# Fitting a nanobody to the methyltransferase RsmD

The nanobody covers a surface made mostly of loops and strands on ribosomal RNA small subunit methyltransferase D from Gammaproteobacteria. This surface combines nonpolar side chains and exposed backbone with an aspartate and several arginines. Every structure and outcome here is a computer prediction, and nothing is measured experimentally.

Target sequence: MSPRPPKPVPAASAGTGRPPLGQVRIIAGRWRGSKLPVLDLPGLRPSSDRLRETLFNWLQPVLPGARVLDLFAGSGALGFEAASRGAAQVDLVEQSAAAVTALRASALRLAGDPPEGISVHAADALAWLADPGRGPFDIAFVDPPFNAALWTPALAALAPRLAAGAFVHVESPNAQAAIVPVGWRLHREIRSREAHLGLYRVEPA

Starting nanobody: QLQLVESGGGLVQAGGSMRLSCAASRNIDYLWMGWHRQAPGKQRELVAKIFLASTLYADSVKGRFTISRDNTKNTVYLQMNSLKVEDTAVYYCAAYDFDDEKWYWGQGTQVTVSS

Computed backbone of the complex, before any changes:
């Protein structure tokens, strides 16, 4: 006699129960209040509403019509927020198959079928950036898992894909602030207990 | 401080073309630059913007208007083709400076499209 798979909700549906599920909400724009699932995966962490709101207040004037990259998309909290606030094209890069599945479901739900202005790429970030056809991007979000040493190689691979004068968000642990390429100017920053958020401008050559 | 001076407005027949210019008092390379318009009795609306690699157009002008810039002259242009009577408005050049978080506006130039 086969037991029903467990679920986090008492009214179980078919299949295995999902891992512990958090949510993050879209703060503003056309999808304000919509929820994105946050999977319990190694290296992923919930995005701070305060840091995200502050970042997007800084970016507000440039978001309509922008080309945006969310290089370590996770739940898509940054990429979907940018799209909600009027970005013309958002590329979400994610390596985890479970996270990619969730990102694609969210894109269909929020942006339709096909999801206009949103592309989800199941790929390693460095491999994805190696294609010289990527970009140029006006805005990039770089928020890799804190337990991986990915900042230096990711920022180096990203640099040739950015428009001159682009904004780059880099989120890193307070104890080990990311080192950015030469010529990137710190425009704004904020800290939480756990993280440093830097917003940089790519200076002209 | 940034000063913006528009020129190029005037009277034009429907179906005609016109080019607006906006001269800036300093370097515009990494500023948000754009054109807004205000028709009689209506709110000011974004017509076109240019920022870095990207442009954005209002749906009502897409395919007819082109925003461009010449950074060596600190000037932004709005090329307006296939003009319609409903394009009649005062056109304003606008810029946003991210370092001081301020919007800057020109004085406006009248565009009148007669049928």
């Amino acid at each position: 006699m086969s037991p029903r798979p467990p679920k986090p909700v008492p009214a179980a549906s078919a299949g295995t129960g999902r891992p512990p599920l958090g949510q993050v909400r879209i703060i503003a724009g056309r999808w304000r209040g919509s929820k994105l699932p946050v999977l319990d995966l190694p290296g992923l962490r919930p995005s701070s509403d305060r840091l995200r709101e502050t970042l997007f207040n800084w970016l507000q004037p440039v978001l309509p019509g922008a080309r945006v990259l969310d290089l370590f998309a996770g739940s898509g909290a940054l990429g979907f927020e940018a799209a909600s606030r009027g970005a013309a094209q958002v590329d979400l890069v994610e390596q985890s198959a479970a996270a990619v599945t969730a990102l694609r479901a969210s894109a269909l739900r929020l942006a339709g079928d096909p999801p206009e202005g949103i592309s989800v790429h199941a790929a390693d970030a460095l491999a994805w950036l190696a294609d010289p056809g990527r970009g140029p991007f006006d805005i990039a979000f770089v928020d890799p898992p804190f337990n991986a040493a990915l900042w230096t190689p990711a920022l180096a691979a990203l640099a040739p894909r950015l428009a001159a004068g682009a904004f780059v968000h880099v989120e890193s642990p307070n104890a080990q602030a990311a080192i950015v390429p030469v010529g990137w100017r710190l425009h704004r920053e904020i800290r939480s207990r756990e993280a440093h958020l830097g917003l940089y401008r790519v200076e002209p050559a | 401080q940034l000063q913006l001076v528009e020129s190029g407005g005037g009277l034009v027949q429907a179906g005609g073309s016109m080019r607006l210019s906006c001269a800036a008092s300093r370097n515009i390379d990494y500023l948000w630059m754009g054109w807004h318009r205000q028709a009689p009795g209506k709110q000011r609306e974004l017509v076109a913007k240019i920022f870095l690699a990207s442009t954005l157009y209002a749906d009502s002008v897409k395919g007819r208007f082109t925003i461009s810039r010449d950074n060596t002259k600190n000037t932004v242009y709005l090329q307006m083709n296939s003009l319609k009577v409903e394009d009649t408005a005062v056109y304003y050049c606008a810029a946003y400076d991210f370092d001081d978080e301020k919007w800057y506006w020109g004085q406006g130039t009248q565009v009148t499209v007669s049928s």

Residues are numbered sequentially along each chain, without an antibody numbering scheme. Of the nanobody's three binding loops, CDR1 initially meets target Pro61, Ala164, Gly165, Arg201 and Pro204. CDR2 lies across target Val62, Pro64, Asp138 and Phe167, while CDR3 reaches from target Pro61 to Arg185 and Arg188. Each variant makes substitutions in the working design, meaning the best nanobody so far.

## Variant 1

Q: What happens with p.Leu52Phe and p.Ala53Trp in CDR2, together with p.Asp99Asn in CDR3?

A: Predicted binding is greatly reduced, so the starting design stays. There, binder Leu52 rests against target Asp138 and the loop around Gly165, binder Ala53 grazes target Pro136, and binder Asp99 forms a salt bridge with target Arg185. The variant cannot be placed reliably. Added bulk, lost charge or both could be responsible.

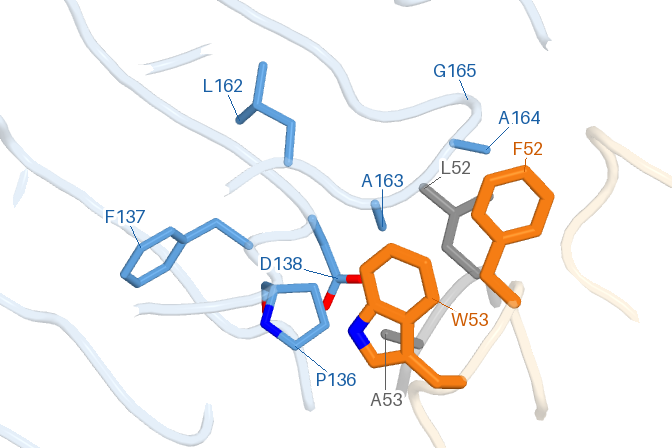
Substitutions p.Leu52Phe and p.Ala53Trp are overlaid on the earlier pose near target Pro136, Asp138 and Ala163, with old side chains gray, new ones orange and target residues blue. Only one of the repeated predictions is pictured each time, with dashes for its possible hydrogen bonds; a bond that most other predictions lack is treated as absent in the text.

## Variant 2

Q: How does p.Leu31Asp, which puts a negative charge in CDR1, affect the design?

A: It is predicted to bind better and becomes the working design. Neither leucine nor aspartate makes a lasting contact with the target here, so direct contacts do not explain the gain.

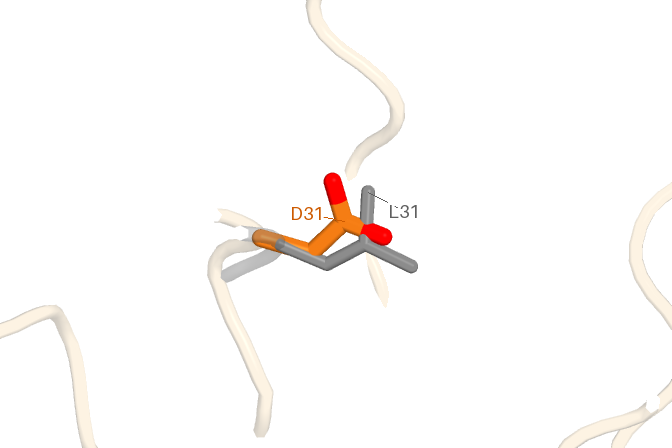
Substitution p.Leu31Asp is shown with no target residue close enough to draw.

## Variant 3

Q: What follows from combining p.Tyr30Met in CDR1 with p.Phe51Ile and p.Thr55Tyr in CDR2?

A: The modelled interaction gets much weaker, and none is kept. Beforehand, binder Tyr30 lies against target Ala164, Gly165 and Pro204, and binder Phe51 against target Val62, Asp138 and Phe167. Binder Thr55 only brushes target Gly65. Losing two aromatic surfaces is a plausible cause, but the variant has no dependable structure to inspect.

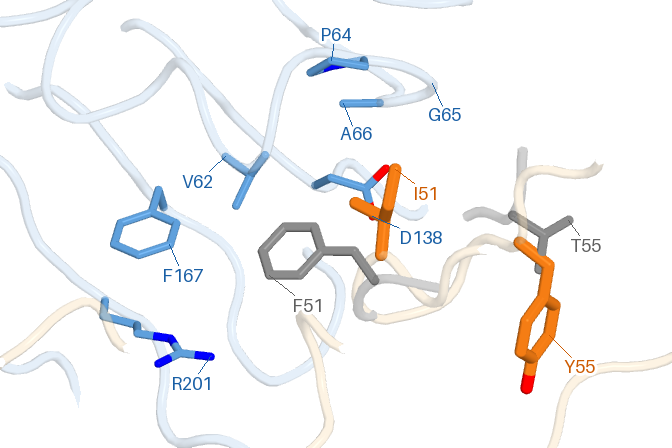
Substitutions p.Phe51Ile and p.Thr55Tyr appear with target Val62, Gly65, Asp138 and Phe167.

## Variant 4

Q: What does p.Asp99Gln in CDR3 do on its own?

A: It is expected to reduce affinity sharply, and is dropped. Binder Asp99 pairs with the positive charge of target Arg185, whereas glutamine leaves the nanobody's placement uncertain. An amide can form hydrogen bonds but no salt bridge, which suggests that the charge matters.

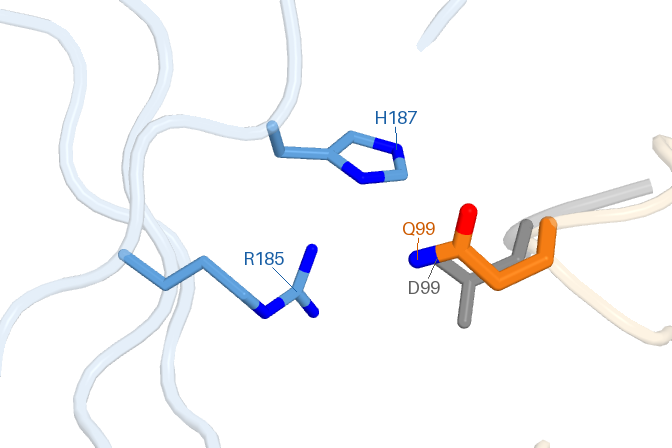
Substitution p.Asp99Gln is drawn beside target Arg185 and His187.

## Variant 5

Q: How does the design fare with p.Ser54Met in CDR2 plus p.Tyr96Val and p.Phe98Leu in CDR3?

A: It is far inferior by the score, and the working design stands. Binder Ser54 normally hydrogen-bonds to target Asp138, binder Tyr96 covers target Pro61, and binder Phe98 meets target Val62 and Phe167. No convincing complex emerges afterward. The loss of the serine hydroxyl or either ring may contribute.

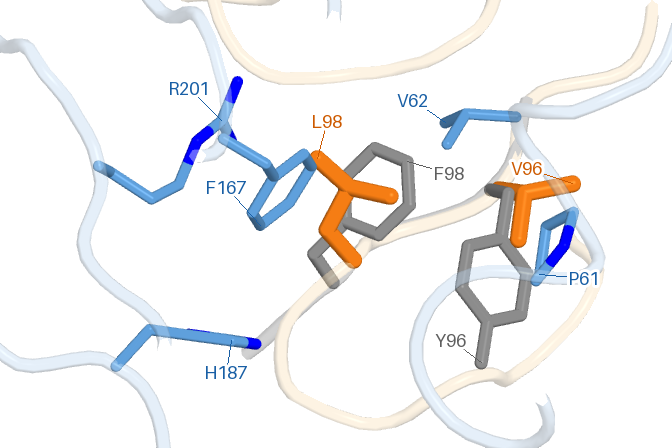
Substitutions p.Phe98Leu and p.Tyr96Val are overlaid on the earlier pose near target Pro61, Val62 and Phe167.

## Variant 6

Q: What is the effect of p.Leu52Val in CDR2 with p.Phe98Tyr and p.Trp103Pro in CDR3?

A: This variant is predicted to bind far worse and is set aside. Its position on the target is unresolved. The substitutions shorten binder Leu52 beside target Ala163, add a hydroxyl to the ring facing target Val62 and Phe167, and replace a tryptophan that skims target Pro61. Proline might also distort CDR3, but no single cause is isolated.

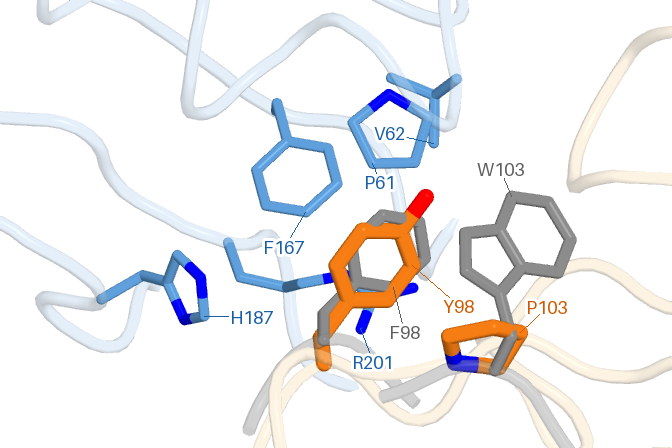
Substitutions p.Phe98Tyr and p.Trp103Pro are shown with target Pro61, Val62 and Phe167.

## Variant 7

Q: With one substitution per loop, what do p.Tyr30Ala, p.Leu52Thr and p.Glu101Ile do?

A: Predicted binding falls steeply, so all are discarded. In the working design, binder Tyr30 and Leu52 both contact the target loop around Gly165, and binder Glu101 forms a salt bridge with target Arg188. The variant lacks a trustworthy pose, perhaps because it gives up packing and a charge pair together.

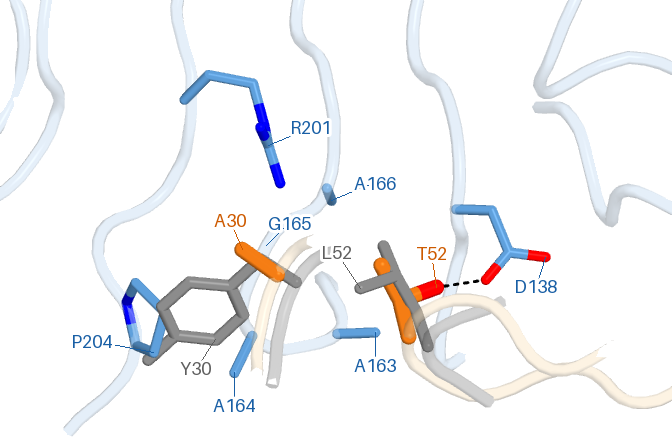
Substitutions p.Leu52Thr and p.Tyr30Ala appear near target Asp138, Ala164, Gly165 and Pro204.

## Variant 8

Q: What happens when p.Trp32Ala cuts a large CDR1 side chain down to a methyl group?

A: Predicted binding is greatly improved, and this becomes the working design. Binder Trp32 hydrogen-bonds to the backbone of target Pro61 and presses against target Val62, whereas alanine only grazes that valine. Lost contacts cannot account for the gain. One possibility is that the bulky indole hinders the fit of neighbouring side chains.

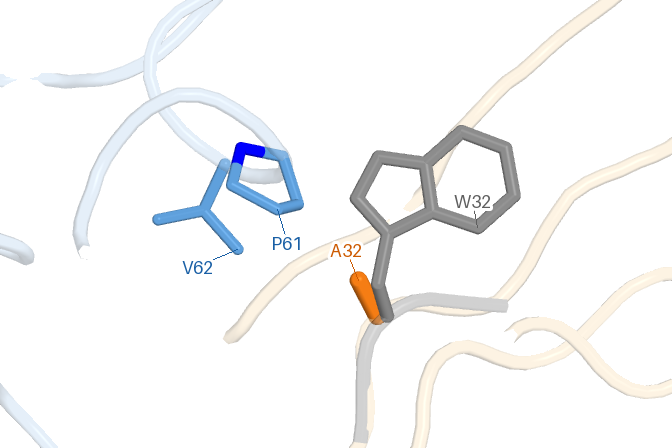
Substitution p.Trp32Ala is drawn beside target Pro61 and Val62.

## Variant 9

Q: How does adding a hydroxyl in CDR2 through p.Phe51Tyr change the interaction?

A: The modelled interaction becomes much weaker, so phenylalanine stays. Tyrosine keeps the contacts with target Val62, Asp138 and Phe167, and adds hydrogen bonds to target Arg201 and the Gly165 backbone. These contacts do not explain the decline. Burying the hydroxyl may cost more in lost hydration than the new bonds repay.

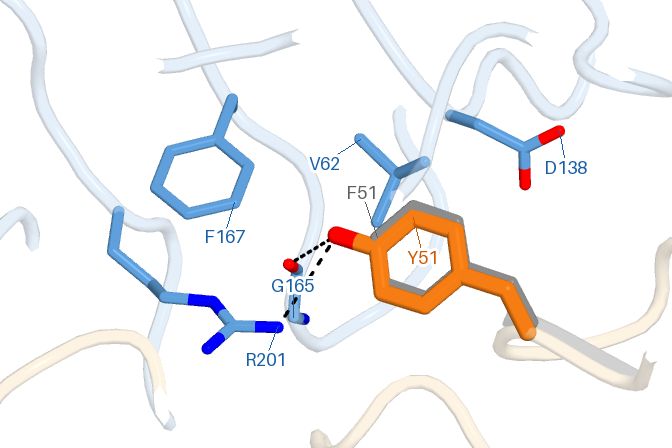
Substitution p.Phe51Tyr is shown among target Val62, Asp138, Gly165, Phe167 and Arg201.

## Variant 10

Q: What does the larger ring of p.Phe51Trp do at the same position?

A: Predicted binding is essentially unchanged, and the working design remains. Tryptophan preserves phenylalanine's contacts and also reaches target Ile139. Elsewhere, binder Ser54 gains a hydrogen bond to target Arg67, while binder Tyr30 loses contact with target Glu203. The site appears to have room for a larger, mostly nonpolar ring.

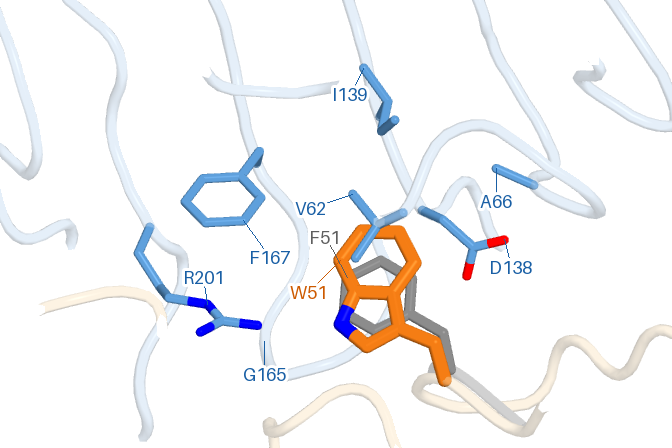
Substitution p.Phe51Trp appears with target Val62, Asp138, Ile139 and Phe167.

## Variant 11

Q: What comes of p.Leu52Gln in CDR2 alongside p.Tyr96Val and p.Phe98Tyr in CDR3?

A: The combination is expected to reduce affinity greatly and is not kept. It puts polar groups where binder Leu52 meets target Ala163 and Ala166 and where binder Phe98 meets target Val62 and Phe167. It also removes the ring over target Pro61. Poorer nonpolar packing is plausible, though the new contacts cannot be determined.

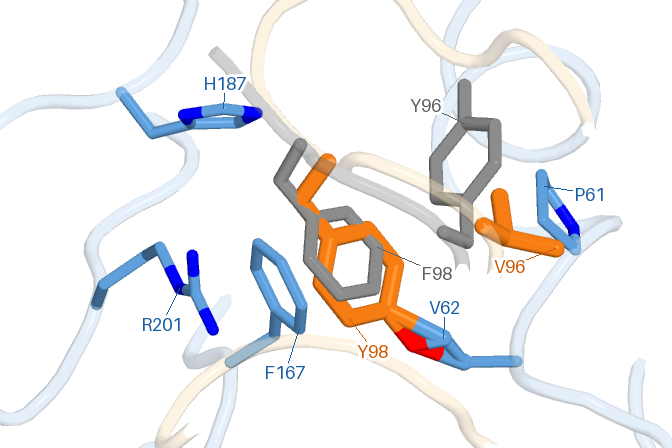
Substitutions p.Phe98Tyr and p.Tyr96Val are drawn near target Pro61, Val62 and Phe167.

## Variant 12

Q: What is the result of lengthening a CDR3 acid with p.Asp99Glu?

A: The variant is predicted to bind about as well, and aspartate is retained. Both acids form the salt bridge to target Arg185. Glutamine, similar in size to glutamate, fares very poorly in an earlier background, so charge seems to matter more here than length.

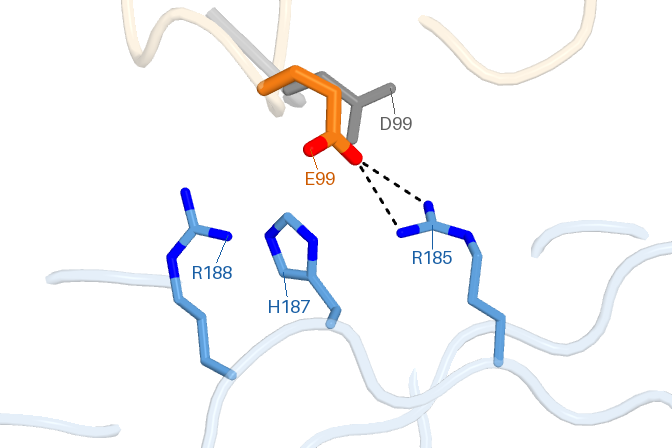
Substitution p.Asp99Glu is shown with target Arg185, His187 and Arg188.

## Variant 13

Q: How do p.Phe51Asp and p.Leu52Trp in CDR2 perform with p.Tyr96Ile in CDR3?

A: They are far inferior by the score and are left behind. No reliable arrangement is found. Replacing binder Phe51 removes a ring from target Val62 and Phe167 and would set an acid near target Asp138, where repulsion is likely. Extra bulk beside target Ala163 and the loss of the ring over target Pro61 may also contribute.

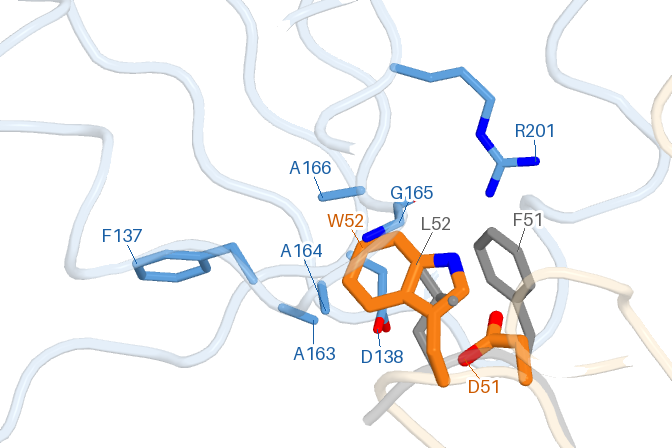
Substitutions p.Leu52Trp and p.Phe51Asp are overlaid on the earlier pose near target Asp138, Ala163 and Gly165.

## Variant 14

Q: What does p.Tyr30Asn do as the only change in CDR1?

A: Predicted binding is reduced, so tyrosine stays. The binder's backbone hydrogen bond to target Arg201 survives, and asparagine settles against that arginine. However, the packing against target Ala164, Gly165 and Glu203 disappears. A broad ring probably covers this patch better than a small amide does.

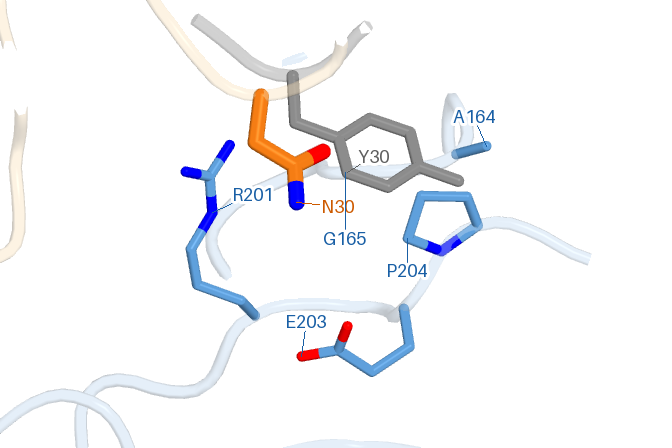
Substitution p.Tyr30Asn appears beside target Ala164, Gly165, Arg201 and Glu203.

## Variant 15

Q: What happens when p.Tyr30Thr in CDR1 joins p.Phe51Lys and p.Thr55Tyr in CDR2?

A: The nanobody is predicted to bind much worse, and nothing carries forward. Its placement becomes doubtful. The rings facing target Ala164 and Phe167 are gone, and lysine would bring a charge to a largely nonpolar patch. Either could hurt, as could enlarging binder Thr55, which previously just reaches target Gly65.

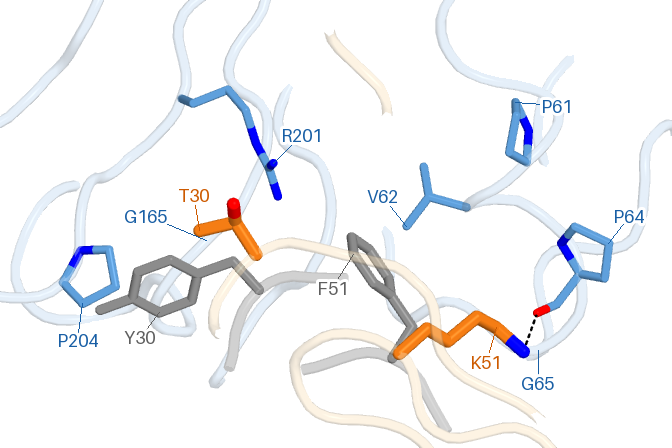
Substitutions p.Tyr30Thr and p.Phe51Lys are drawn with target Val62, Gly165, Arg201 and Pro204.

## Variant 16

Q: What is the effect of removing a CDR2 side chain altogether with p.Leu52Gly?

A: The modelled interaction is about as strong, and the working design keeps leucine. Binder Leu52 nestles against target Asp138, Ala163, Gly165 and Ala166, while glycine makes only glancing contact with target Asp138, Ala163 and Ala164. Leucine's packing thus seems dispensable, which cautions against blaming its loss for the earlier combined results.

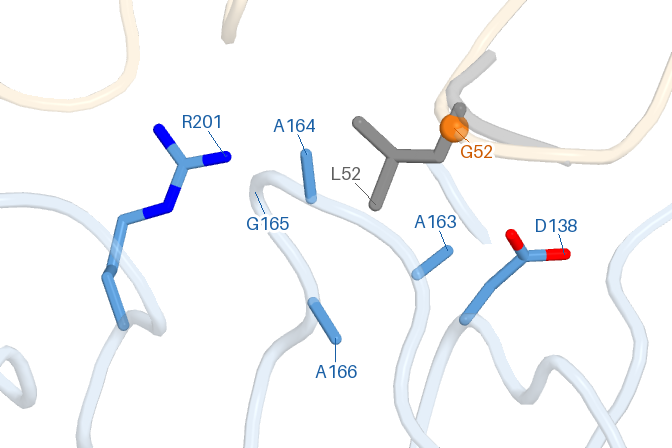
Substitution p.Leu52Gly is shown near target Asp138, Ala163, Ala164 and Gly165.

## Variant 17

Q: How does the design respond to p.Trp103Gln in CDR3?

A: Predicted binding holds roughly steady, and the substitution is not adopted. Binder Trp103 lightly touches target Pro61, and glutamine has no consistent partner. Binder Lys49 also loses a hydrogen bond to the backbone of target Val62. Neither interaction appears to contribute much.

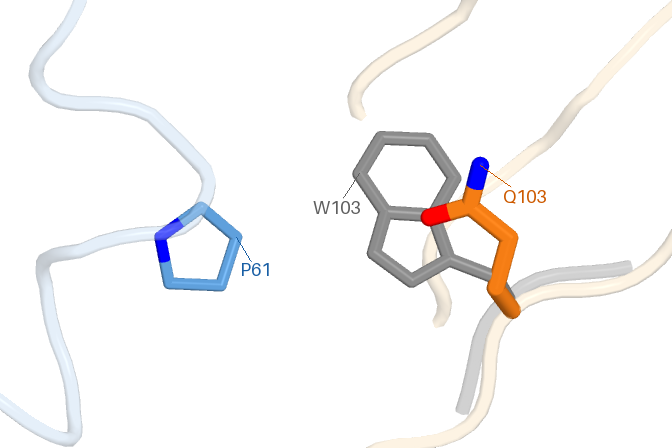
Substitution p.Trp103Gln appears with target Pro61.

## Variant 18

Q: What do p.Phe51Trp and p.Ala53Thr in CDR2 do together with p.Lys102Arg in CDR3?

A: They are expected to enhance affinity, and all enter the working design. Binder Trp51 again adds contact with target Ile139. Binder Thr53 keeps alanine's contact with target Pro136 and its backbone hydrogen bond to target Asp138, and adds a side-chain hydrogen bond to that aspartate. Neither residue at binder position 102 steadily contacts the target, and binder Lys49 loses its bond to the backbone of target Val62. Since p.Phe51Trp alone is neutral, the threonine bond is an attractive explanation, but no variant isolates it.

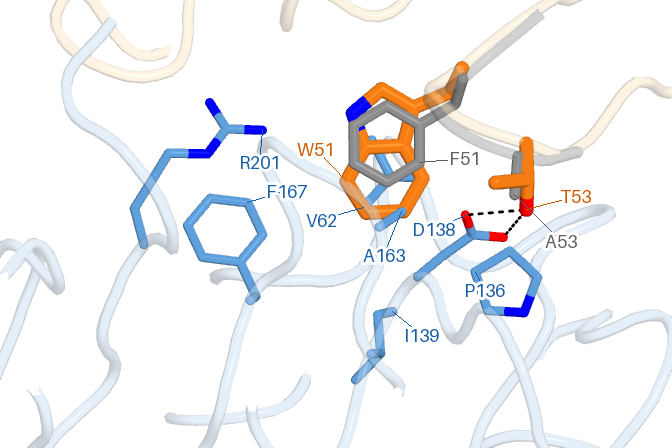
Substitutions p.Phe51Trp and p.Ala53Thr are drawn among target Val62, Pro136, Asp138, Ile139 and Phe167.

## The resulting design

Variant 18 is the best overall, carrying p.Leu31Asp, p.Trp32Ala, p.Phe51Trp, p.Ala53Thr and p.Lys102Arg. It is predicted to bind far better than the starting nanobody, and its interface is modelled with confidence.

Final sequence: QLQLVESGGGLVQAGGSMRLSCAASRNIDYDAMGWHRQAPGKQRELVAKIWLTSTLYADSVKGRFTISRDNTKNTVYLQMNSLKVEDTAVYYCAAYDFDDERWYWGQGTQVTVSS

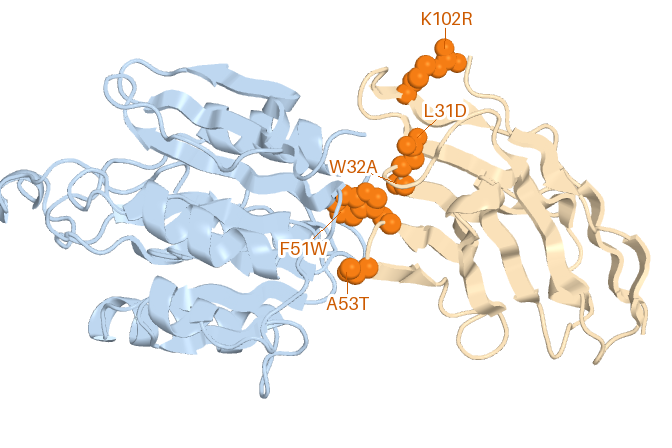
The whole final complex is shown with the target pale blue, the binder pale orange and the side chains that differ from the start as orange spheres.

## What this target wants from a binder

The predictions favor aromatic packing supported by acidic side chains. Single substitutions point to tyrosine at binder position 30, over target Ala164 and Gly165, and to phenylalanine or tryptophan at binder position 51, against target Val62 and Phe167. They also favor an acid at binder position 99 for target Arg185. In CDR1, alanine is strongly preferred to tryptophan at position 32, and aspartate to leucine, more modestly, at position 31.

Binder Tyr96 on target Pro61, binder Phe98 on target Val62 and Phe167, and binder Glu101 opposite target Arg188 look worth keeping, as do the hydroxyls of binder Thr53 and Ser54 beside target Asp138. The evidence for these comes only from combined substitutions. Binder Lys49 and Leu56 engage the target loop around Pro64 but are untested, while binder position 52 tolerates glycine and position 103 glutamine.

The predictions argue against neutralizing binder position 99, placing tyrosine at position 51, or removing several interface rings at once. Extra hydrogen bonds are not enough on their own, since a variant can gain them and still be predicted to bind far worse.